The starting design is a 119-residue nanobody modelled against a DUF3489 domain-containing protein from Nitrobacter.

Target sequence: MDQPVKHRACSKQARVIEMLMKPEGARIGDIMKATGWQPHSVRGFFAGIIRKKLKLTLTSEAAEAVRIYKITRNTTSAASAGSKPDQAAA

Starting nanobody: QVQLQESGGGLVQAGGSLRLSCAASGSSISDYQMGWYRQAPGKLRELVAAIFTNGSLFYADSVKGRFTISRDNAKNTVYLQMNSLKAEDTAVYYCNAFENTRYGREHYWGQGTQVTVSS

Computed backbone of the complex, before any changes:
């Protein structure tokens, strides 16, 4: 009952932020596997925590028939034209 | 290129406190997203706390309410105040600077400092 919670289970938000800071970024599916979250929970985290609470820029772009998400410094020109910010939440 | 040096680790009793420091050189920490990570033996390294360039703070659920990240730009140093320490906080703690620029997305790491919490 007092066993340490596995870091992945207890620190899921931290894990997602780490994944979004990797040079290659992350796919929704990769985040689902790492956290056990459903797609809507991943998108809710993007909107509620990444964008609203932390006020970070989260961009996405199509790459190799999949969508890659990254925490970035500023809005990129490609994100508004070919990849919409947080379009999975819309 | 930023270089990071951690200090302040050691042996501490459960329920105690410890303050880690991360002195940076070569660049201003205000240009980086700064963070503390930790890695226990046989476990994956995990993000513990971050302070972003916009000043926003993030804490892993396991440390919320107990740990506080801060920075002192004049000293070019980032701190991690760790209160109410538990045995499961035992790990090597690493300072990290994340450069997220047009030139690339790069992480810079310190050497780590050992924190051991005895029960």
């Amino acid at each position: 009952m007092d066993q340490p919670v596995k870091h992945r289970a207890c620190s899921k938000q931290a894990r997602v932020i780490e994944m979004l800071m990797k040079p290659e970024g992350a796919r929704i599916g990769d985040i689902m596997k790492a956290t056990g979250w459903q797609p809507h929970s991943v998108r809710g985290f993007f909107a509620g925590i990444i964008r609203k609470k932390l006020k970070l820029t989260l961009t996405s772009e199509a790459a190799e028939a999949v969508r890659i998400y990254k925490i970035t410094r500023n809005t990129t020109s490609a994100a508004s034209a070919g990849s919409k910010p947080d379009q999975a939440a819309a | 290129q930023v270089q990071l040096q951690e200090s302040g680790g050691g042996l501490v009793q459960a329920g105690g406190s410890l303050r880690l420091s991360c002195a940076a050189s070569g660049s201003s920490i205000s240009d980086y997203q700064m963070g503390w990570y930790r890695q226990a033996p046989g476990k994956l390294r995990e993000l513990v706390a971050a302070i972003f360039t916009n000043g926003s703070l993030f804490y892993a659920d396991s440390v919320k309410g107990r740990f506080t990240i801060s920075r002192d730009n004049a000293k070019n140093t980032v701190y991690l105040q760790m209160n109410s320490l538990k045995a499961e906080d035992t790990a090597v703690y690493y300072c990290n600077a994340f450069e997220n620029t047009r030139y690339g997305r790069e992480h810079y790491w310190g050497q780590g400092t050992q924190v051991t919490v005895s029960s």

Residues are numbered sequentially along each chain, without an antibody numbering scheme. Every structure and binding outcome here is predicted from models of the complex, not measured.

The nanobody lies against a target helix, with framework residues Y37 and L47 meeting target E18. In CDR2, F58 rests on the same helix, F52 touches target L56, and N54 and S56 hydrogen-bond to the backbone around target L54. In CDR3, F98 and H107 contact target M21, N100 reaches target I71 and T72, and R105 bridges the segments around target K22 and I71. Each variant is compared with the baseline, the best design up to that point.

## Variant 1: S56N and L57T

Binder S56 lies against target L54 and hydrogen-bonds to its backbone, while binder L57 only grazes that residue. Given S56N and L57T, the nanobody is predicted to bind far worse, and the baseline stays.

The variant has no reliable placement on the target. Threonine branches close to the backbone and could disturb CDR2, but this pair alone cannot show which substitution is responsible.

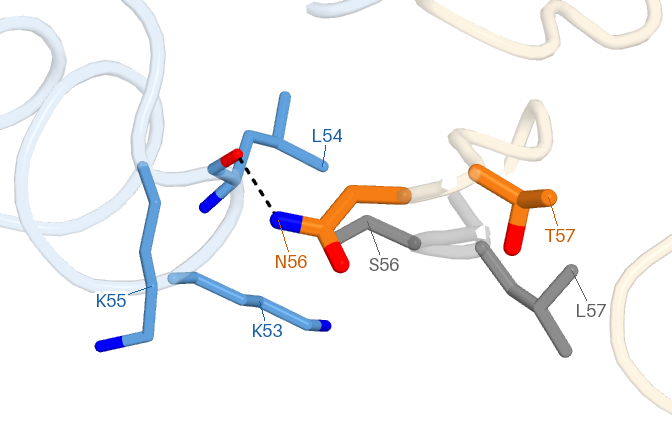
S56N and L57T beside target K53, L54 and K55, with old side chains in gray, new ones in orange and target residues in blue. The close-ups each come from a single predicted structure, whose polar contacts are dashed; the text counts only contacts that most of the models share.

## Variant 2: E99D and N100T

In CDR3, E99 has no lasting contact, while N100 touches target T72 and hydrogen-bonds to the backbone of target I71. The E99D/N100T pair is predicted to enhance affinity and becomes the baseline.

D99 still stays off the target. T100 contacts target T72 and R73, and its hydrogen bond goes to the R73 backbone. Threonine's hydroxyl and methyl plausibly suit this stretch, though D99 could contribute indirectly.

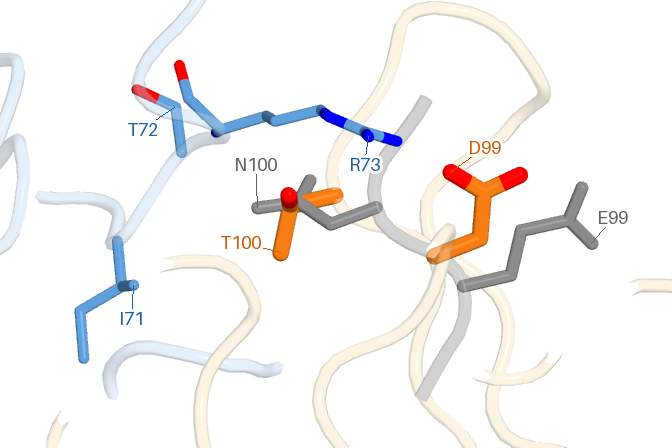
N100T and E99D near target I71, T72 and R73.

## Variant 3: F58L, G104N and R105K

Binder F58 covers target Q13, A14 and I17, and G104 brushes target P23. R105 hydrogen-bonds to the backbone of target L20, K22, P23 and I71, and lies against P23 and the similarly charged K70. With F58L, G104N and R105K, predicted binding is severely impaired, so none is kept.

No convincing complex emerges. Lysine preserves charge but lacks arginine's flat spread of hydrogen-bond donors. Losing an aromatic ring or glycine's flexibility may also hurt.

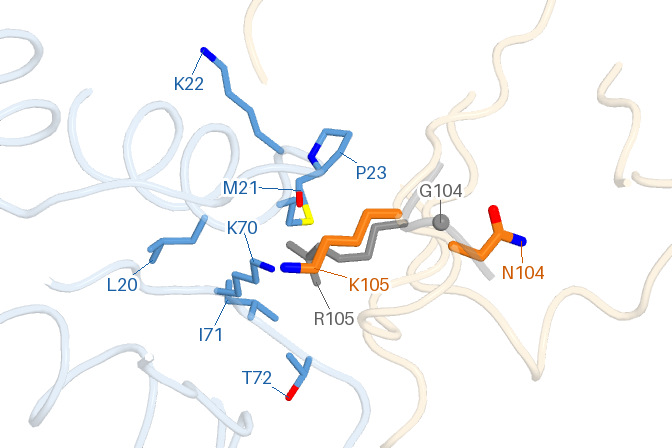
R105K and G104N laid onto the baseline pose, near target L20 to P23 and K70 to T72.

## Variant 4: Q33V, S56N and T101S

Binder Q33 skims target M21 and I71, S56 hydrogen-bonds to the target L54 backbone, and T101 touches target R73. Edited by Q33V, S56N and T101S, the nanobody is expected to bind more strongly. All three enter the baseline.

V33 settles against target M21, N56 keeps serine's contacts, and S101 only brushes target R73. A hydrophobic valine beside methionine is the likeliest gain. S56N is tolerated here, which shifts suspicion in variant 1 toward L57T.

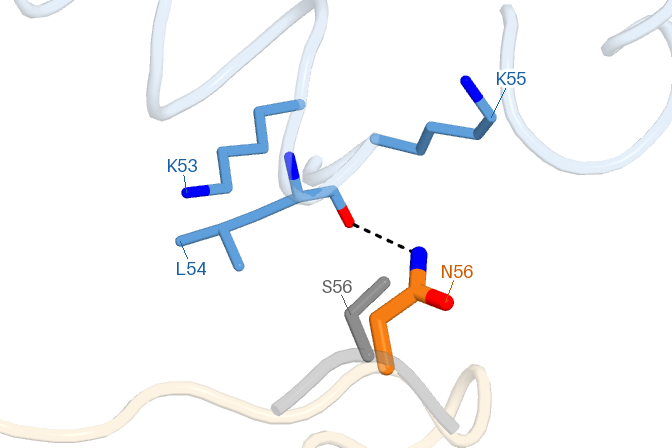
S56N beside target K53, L54 and K55.

## Variant 5: F52R and N56T

Binder F52 rests on target L56, and N56 holds the backbone of target L54. In the F52R/N56T variant, predicted recognition of the target is much poorer, and the baseline stands.

The model cannot place this variant with confidence. Arginine would bring charge to a hydrophobic contact, close to target lysines, while threonine may not reproduce the hydrogen bond at 56.

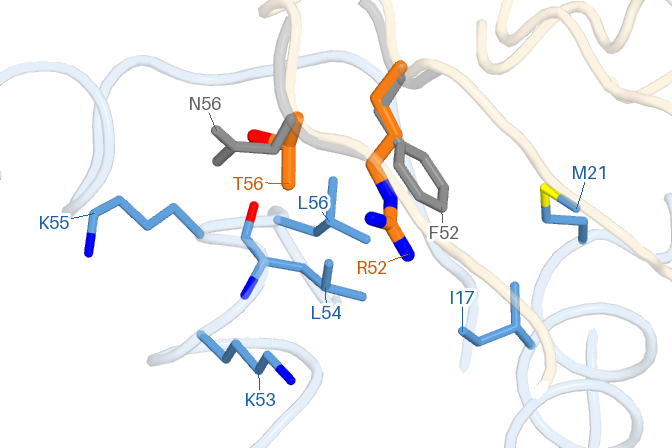
F52R and N56T laid onto the baseline pose, near target I17, M21 and K53 to L56.

## Variant 6: V33M, T100N and S101T

Binder V33 touches target M21, T100 contacts target T72 and bonds to the R73 backbone, and S101 grazes R73. Given V33M and the reversions T100N and S101T, the nanobody is predicted to bind worse. These are dropped.

The pose shifts, and M33 meets target I71 instead of M21. N100 keeps the backbone-to-backbone bond with target R73 but lacks threonine's side-chain bond, while T101 remains marginal. Compact side chains seem to fit better at 33 and 100.

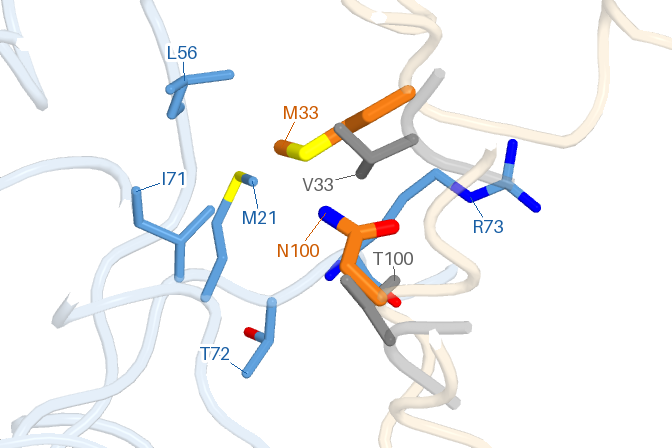
T100N and V33M near target M21, L56 and I71 to R73.

## Variant 7: L57T and R105G

Binder L57 is marginal to target L54, whereas R105 ties together the target backbone at L20, K22, P23 and I71. The L57T/R105G pair is predicted to reduce affinity sharply and is discarded.

In a shifted pose, G105 merely brushes target P23, and T57 stays peripheral. Removing arginine's hydrogen bonds is the most direct explanation, although L57T is already suspect.

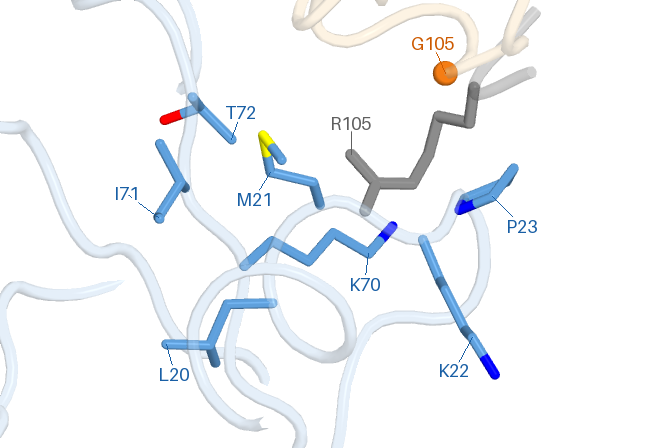
R105G near target L20 to P23 and K70 to T72.

## Variant 8: N54M and R105Y

Binder N54 hydrogen-bonds to the backbone of target L54 and K55, and R105 to the backbone around target K22 and I71. For N54M with R105Y, modelled binding is heavily impaired, leaving the baseline unchanged.

No dependable pose is found. Methionine's side chain cannot donate a hydrogen bond, and tyrosine offers only a hydroxyl, so both backbone attachments probably suffer.

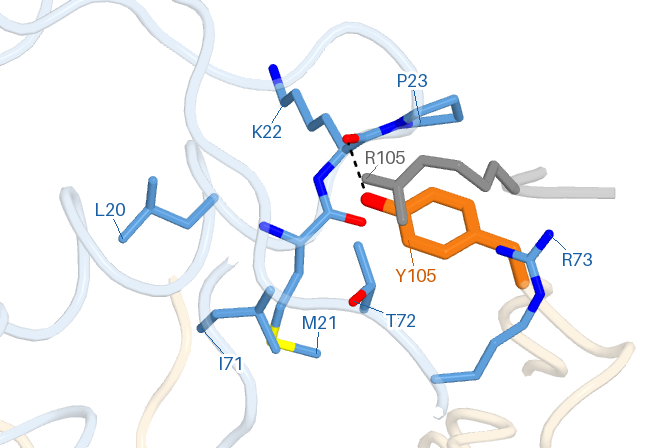
R105Y near target L20 to P23 and I71 to R73.

## Variant 9: N56Q and L57Y

Binder N56 both touches and hydrogen-bonds to target L54, which binder L57 only skims. Edited by N56Q and L57Y, the nanobody is expected to bind far less strongly, so neither is retained.

Q56 still touches target L54 but loses the bond, and Y57 adds no real contact. Glutamine's extra methylene may carry the amide out of position, and replacing L57 may add a cost within the nanobody.

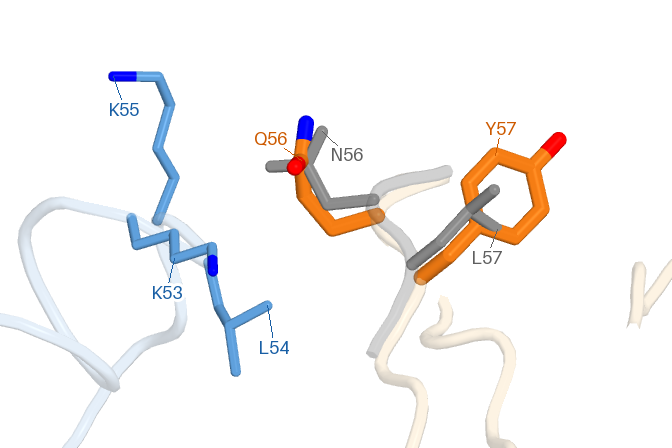
N56Q and L57Y beside target K53, L54 and K55.

## Variant 10: D31Y and R105E

Binder D31, in CDR1, has no persistent contact, while R105 bonds to the target backbone near the positive K70. With D31Y and R105E, computed recognition is far poorer, and the baseline holds.

The complex has no trustworthy arrangement. Glutamate might seem a good partner for target K70, but it cannot donate hydrogen bonds to backbone carbonyls, which probably matters more. Any effect of D31Y is obscured.

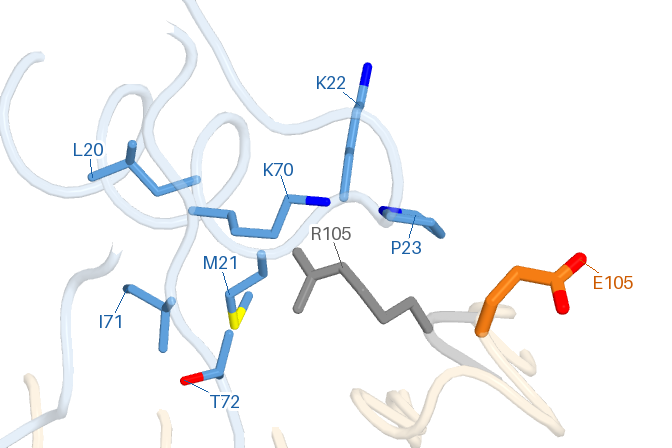
R105E near target L20 to P23 and K70 to T72.

## Variant 11: L57P and F58Y

Binder L57 brushes target L54, and F58 spans target Q13, A14, I17 and L54. Given L57P and F58Y, the nanobody is predicted to bind much worse. Both are set aside.

Y58 keeps those contacts and adds a hydrogen bond to the target A14 backbone, while P57 remains marginal. However, the pose moves, and binder L47 and N56 lose their packing against target I17 and L54, respectively. Proline may distort CDR2, or the new hydroxyl may force the displacement.

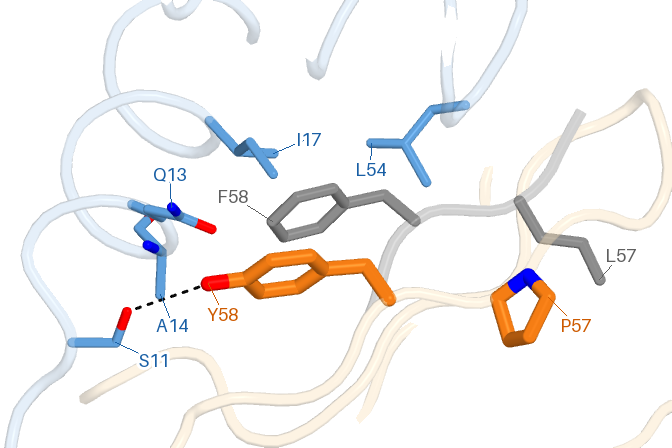
F58Y and L57P near target S11, Q13, A14, I17 and L54.

## Variant 12: T53Y, L57F and F58S

Binder T53 has no regular partner, L57 grazes target L54, and F58 covers the target helix and L54. Together, T53Y, L57F and F58S are predicted to reduce affinity and are not carried forward.

The pose changes. Y53 reaches target L56, T72 and R73, bonding to the T72 backbone, while F57 stays peripheral and S58 retains only target L54. Lost helix coverage plausibly outweighs what tyrosine gains.

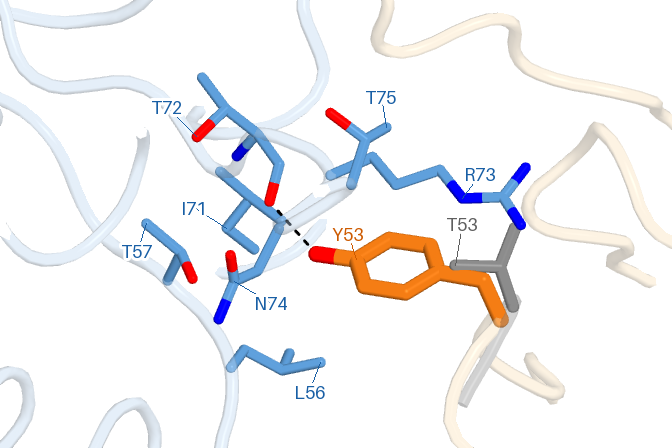
T53Y near target L56, T57 and I71 to T75.

## Variant 13: D31K and F58L

Binder D31 makes no consistent contact, and F58 lies across target Q13, A14, I17 and L54. For D31K with F58L, predicted binding is greatly impaired, so the baseline remains.

As in variant 3, which also carries F58L, no credible pose appears. Leucine may be a poor stand-in for a flat ring, and lysine adds positive charge against an already basic target.

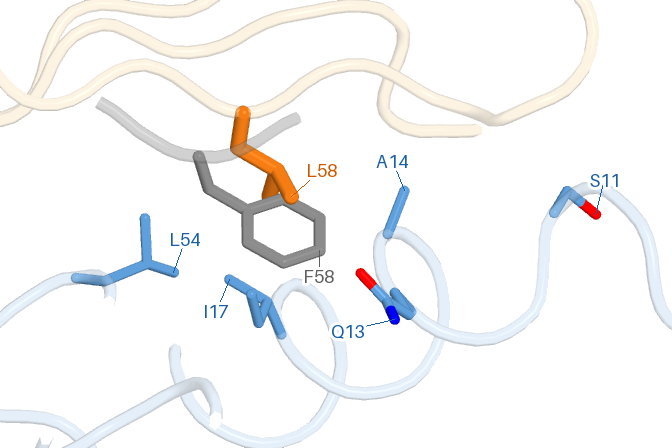
F58L near target S11, Q13, A14, I17 and L54.

## Variant 14: F52S and R105N

Binder F52 contacts target L56, and R105 bridges the target backbone around K22 and I71. Edited by F52S and R105N, the nanobody is expected to bind much less strongly. Neither is adopted.

The model settles on no clear placement. Serine gives up hydrophobic bulk, and asparagine is probably too short to span arginine's partners.

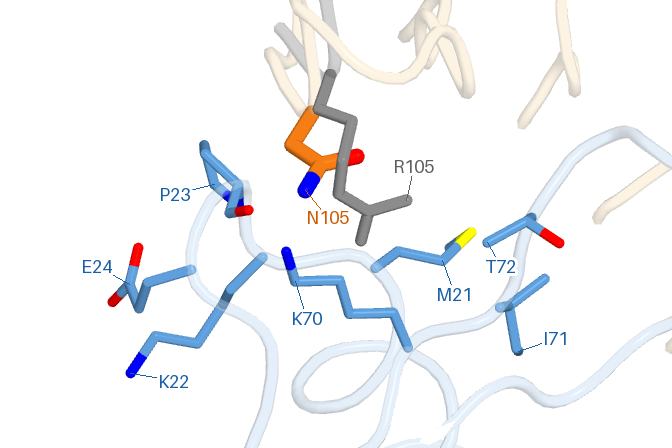
R105N laid onto the baseline pose, near target M21 to E24 and K70 to T72.

## Variant 15: G26D, D31Y and T53D

Binder G26 and D31 in CDR1 and T53 in CDR2 all lack sustained target contacts. With G26D, D31Y and T53D, predicted recognition is better, and this becomes the baseline.

The pose adjusts. Y31 lies against target R73 and P85 and hydrogen-bonds to R73 through the backbone. D53 forms a salt bridge with target R73, while D26 only brushes target Q87 and A88. Pairing that arginine with both a ring and an acid probably explains the gain. It also suggests that R105E was the liability in variant 10.

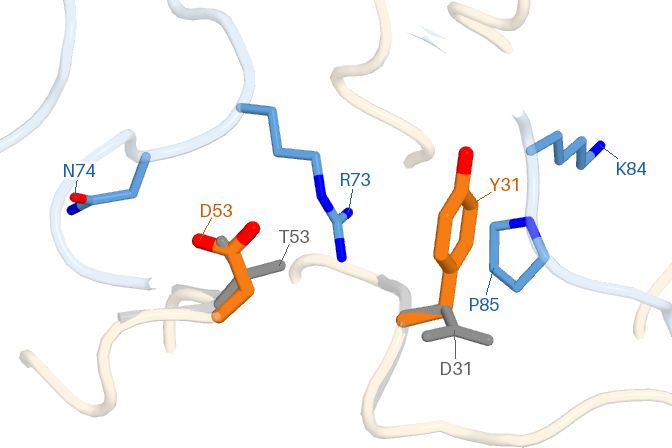
D31Y and T53D near target R73, N74, K84 and P85, with the previous binder laid onto the new pose.

## Variant 16: D53I and T100Q

Binder D53 pairs with the charge of target R73, while T100 touches T72 and R73 and bonds to the R73 backbone. Given D53I and T100Q, the nanobody is predicted to bind worse, and the baseline is kept.

I53 only skims target R73. Q100 still touches both residues but bonds to the target T72 backbone instead, and binder Y31 no longer lies against R73. The loss plausibly reflects a loosened hold on this arginine.

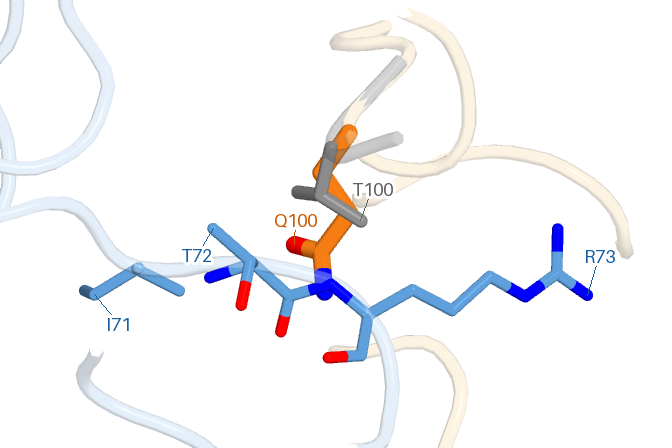
T100Q near target I71, T72 and R73.

## Variant 17: N54L and L57V

Binder N54 hydrogen-bonds to the backbone of target L54 and K55, and binder L57 grazes target L54. The N54L/L57V pair is predicted to reduce affinity and is left behind.

The new leucine contacts target N74, and binder D53 gains a bond to the N74 backbone, while V57 stays marginal. These additions apparently do not repay the loss of asparagine's hydrogen bonds.

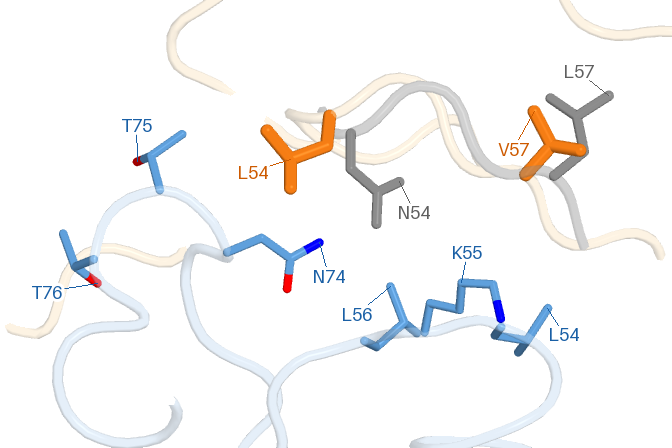
N54L and L57V near target L54 to L56 and N74 to T76.

## Variant 18: Y31L, F52Y and D99M

Binder Y31 meets target R73 and P85, F52 rests on target L54 and L56, and D99 has no stable contact. With Y31L, F52Y and D99M, modelled binding is badly impaired, and the baseline stays.

No reliable complex is obtained. Leucine removes the ring beside target R73, tyrosine brings a hydroxyl to a hydrophobic patch, and methionine might alter CDR3. Their effects cannot be separated.

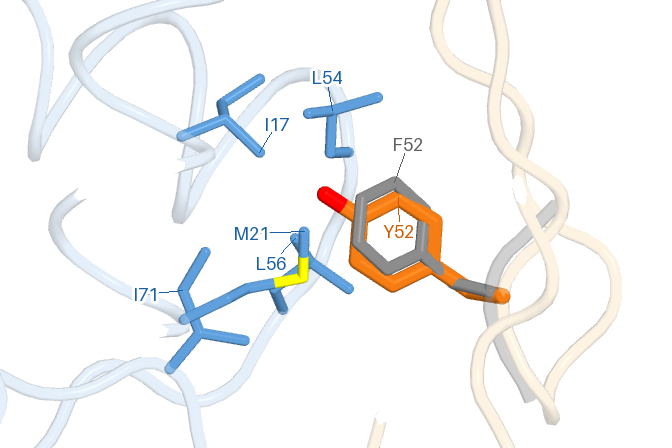
F52Y laid onto the baseline pose, near target I17, M21, L54, L56 and I71.

## The resulting design and its target

Variant 15 is the best design overall, with a confidently modelled interface and far better predicted binding than the start. It carries G26D, D31Y, Q33V, T53D, S56N, E99D, N100T and T101S. Its framework also contributes a salt bridge from E46 to target R8 and a contact from D61 to target C10.

Final nanobody: QVQLQESGGGLVQAGGSLRLSCAASDSSISYYVMGWYRQAPGKLRELVAAIFDNGNLFYADSVKGRFTISRDNAKNTVYLQMNSLKAEDTAVYYCNAFDTSRYGREHYWGQGTQVTVSS

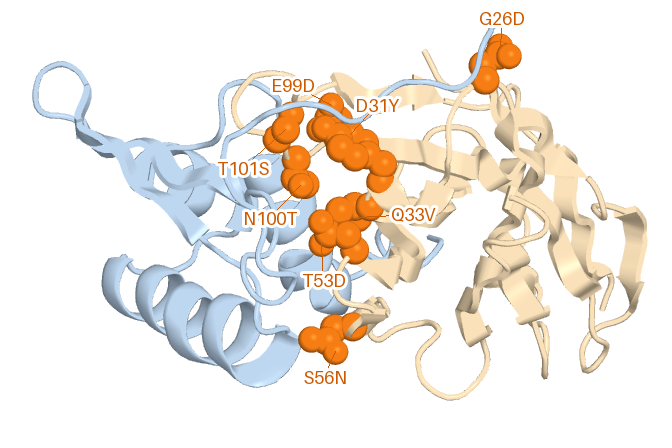
The whole final complex, with the target in pale blue, the binder in pale orange and side chains that differ from the start as orange spheres.

Because substitutions always come in groups, preferences at single positions are inferences. The predictions favor hydrophobic coverage of the target helix and nearby leucines: binder F58 and L47 around target A14 and I17, V33 and F98 at target M21, and F52 at target L54 and L56.

They also favor hydrogen-bond donors of the right reach for the target's exposed backbone: arginine at binder 105, asparagine at 54, asparagine or serine at 56, and threonine at 100. Target R73 appears best served by an aromatic ring at binder 31 and an acid at 53.

The predictions argue against replacing binder R105, F52 or F58, even conservatively, making position 54 hydrophobic, or lengthening 56 or 100 to glutamine. Binder L57 also seems best left alone: every variant that changes it fares worse in the predictions, although its slight target contact does not explain why.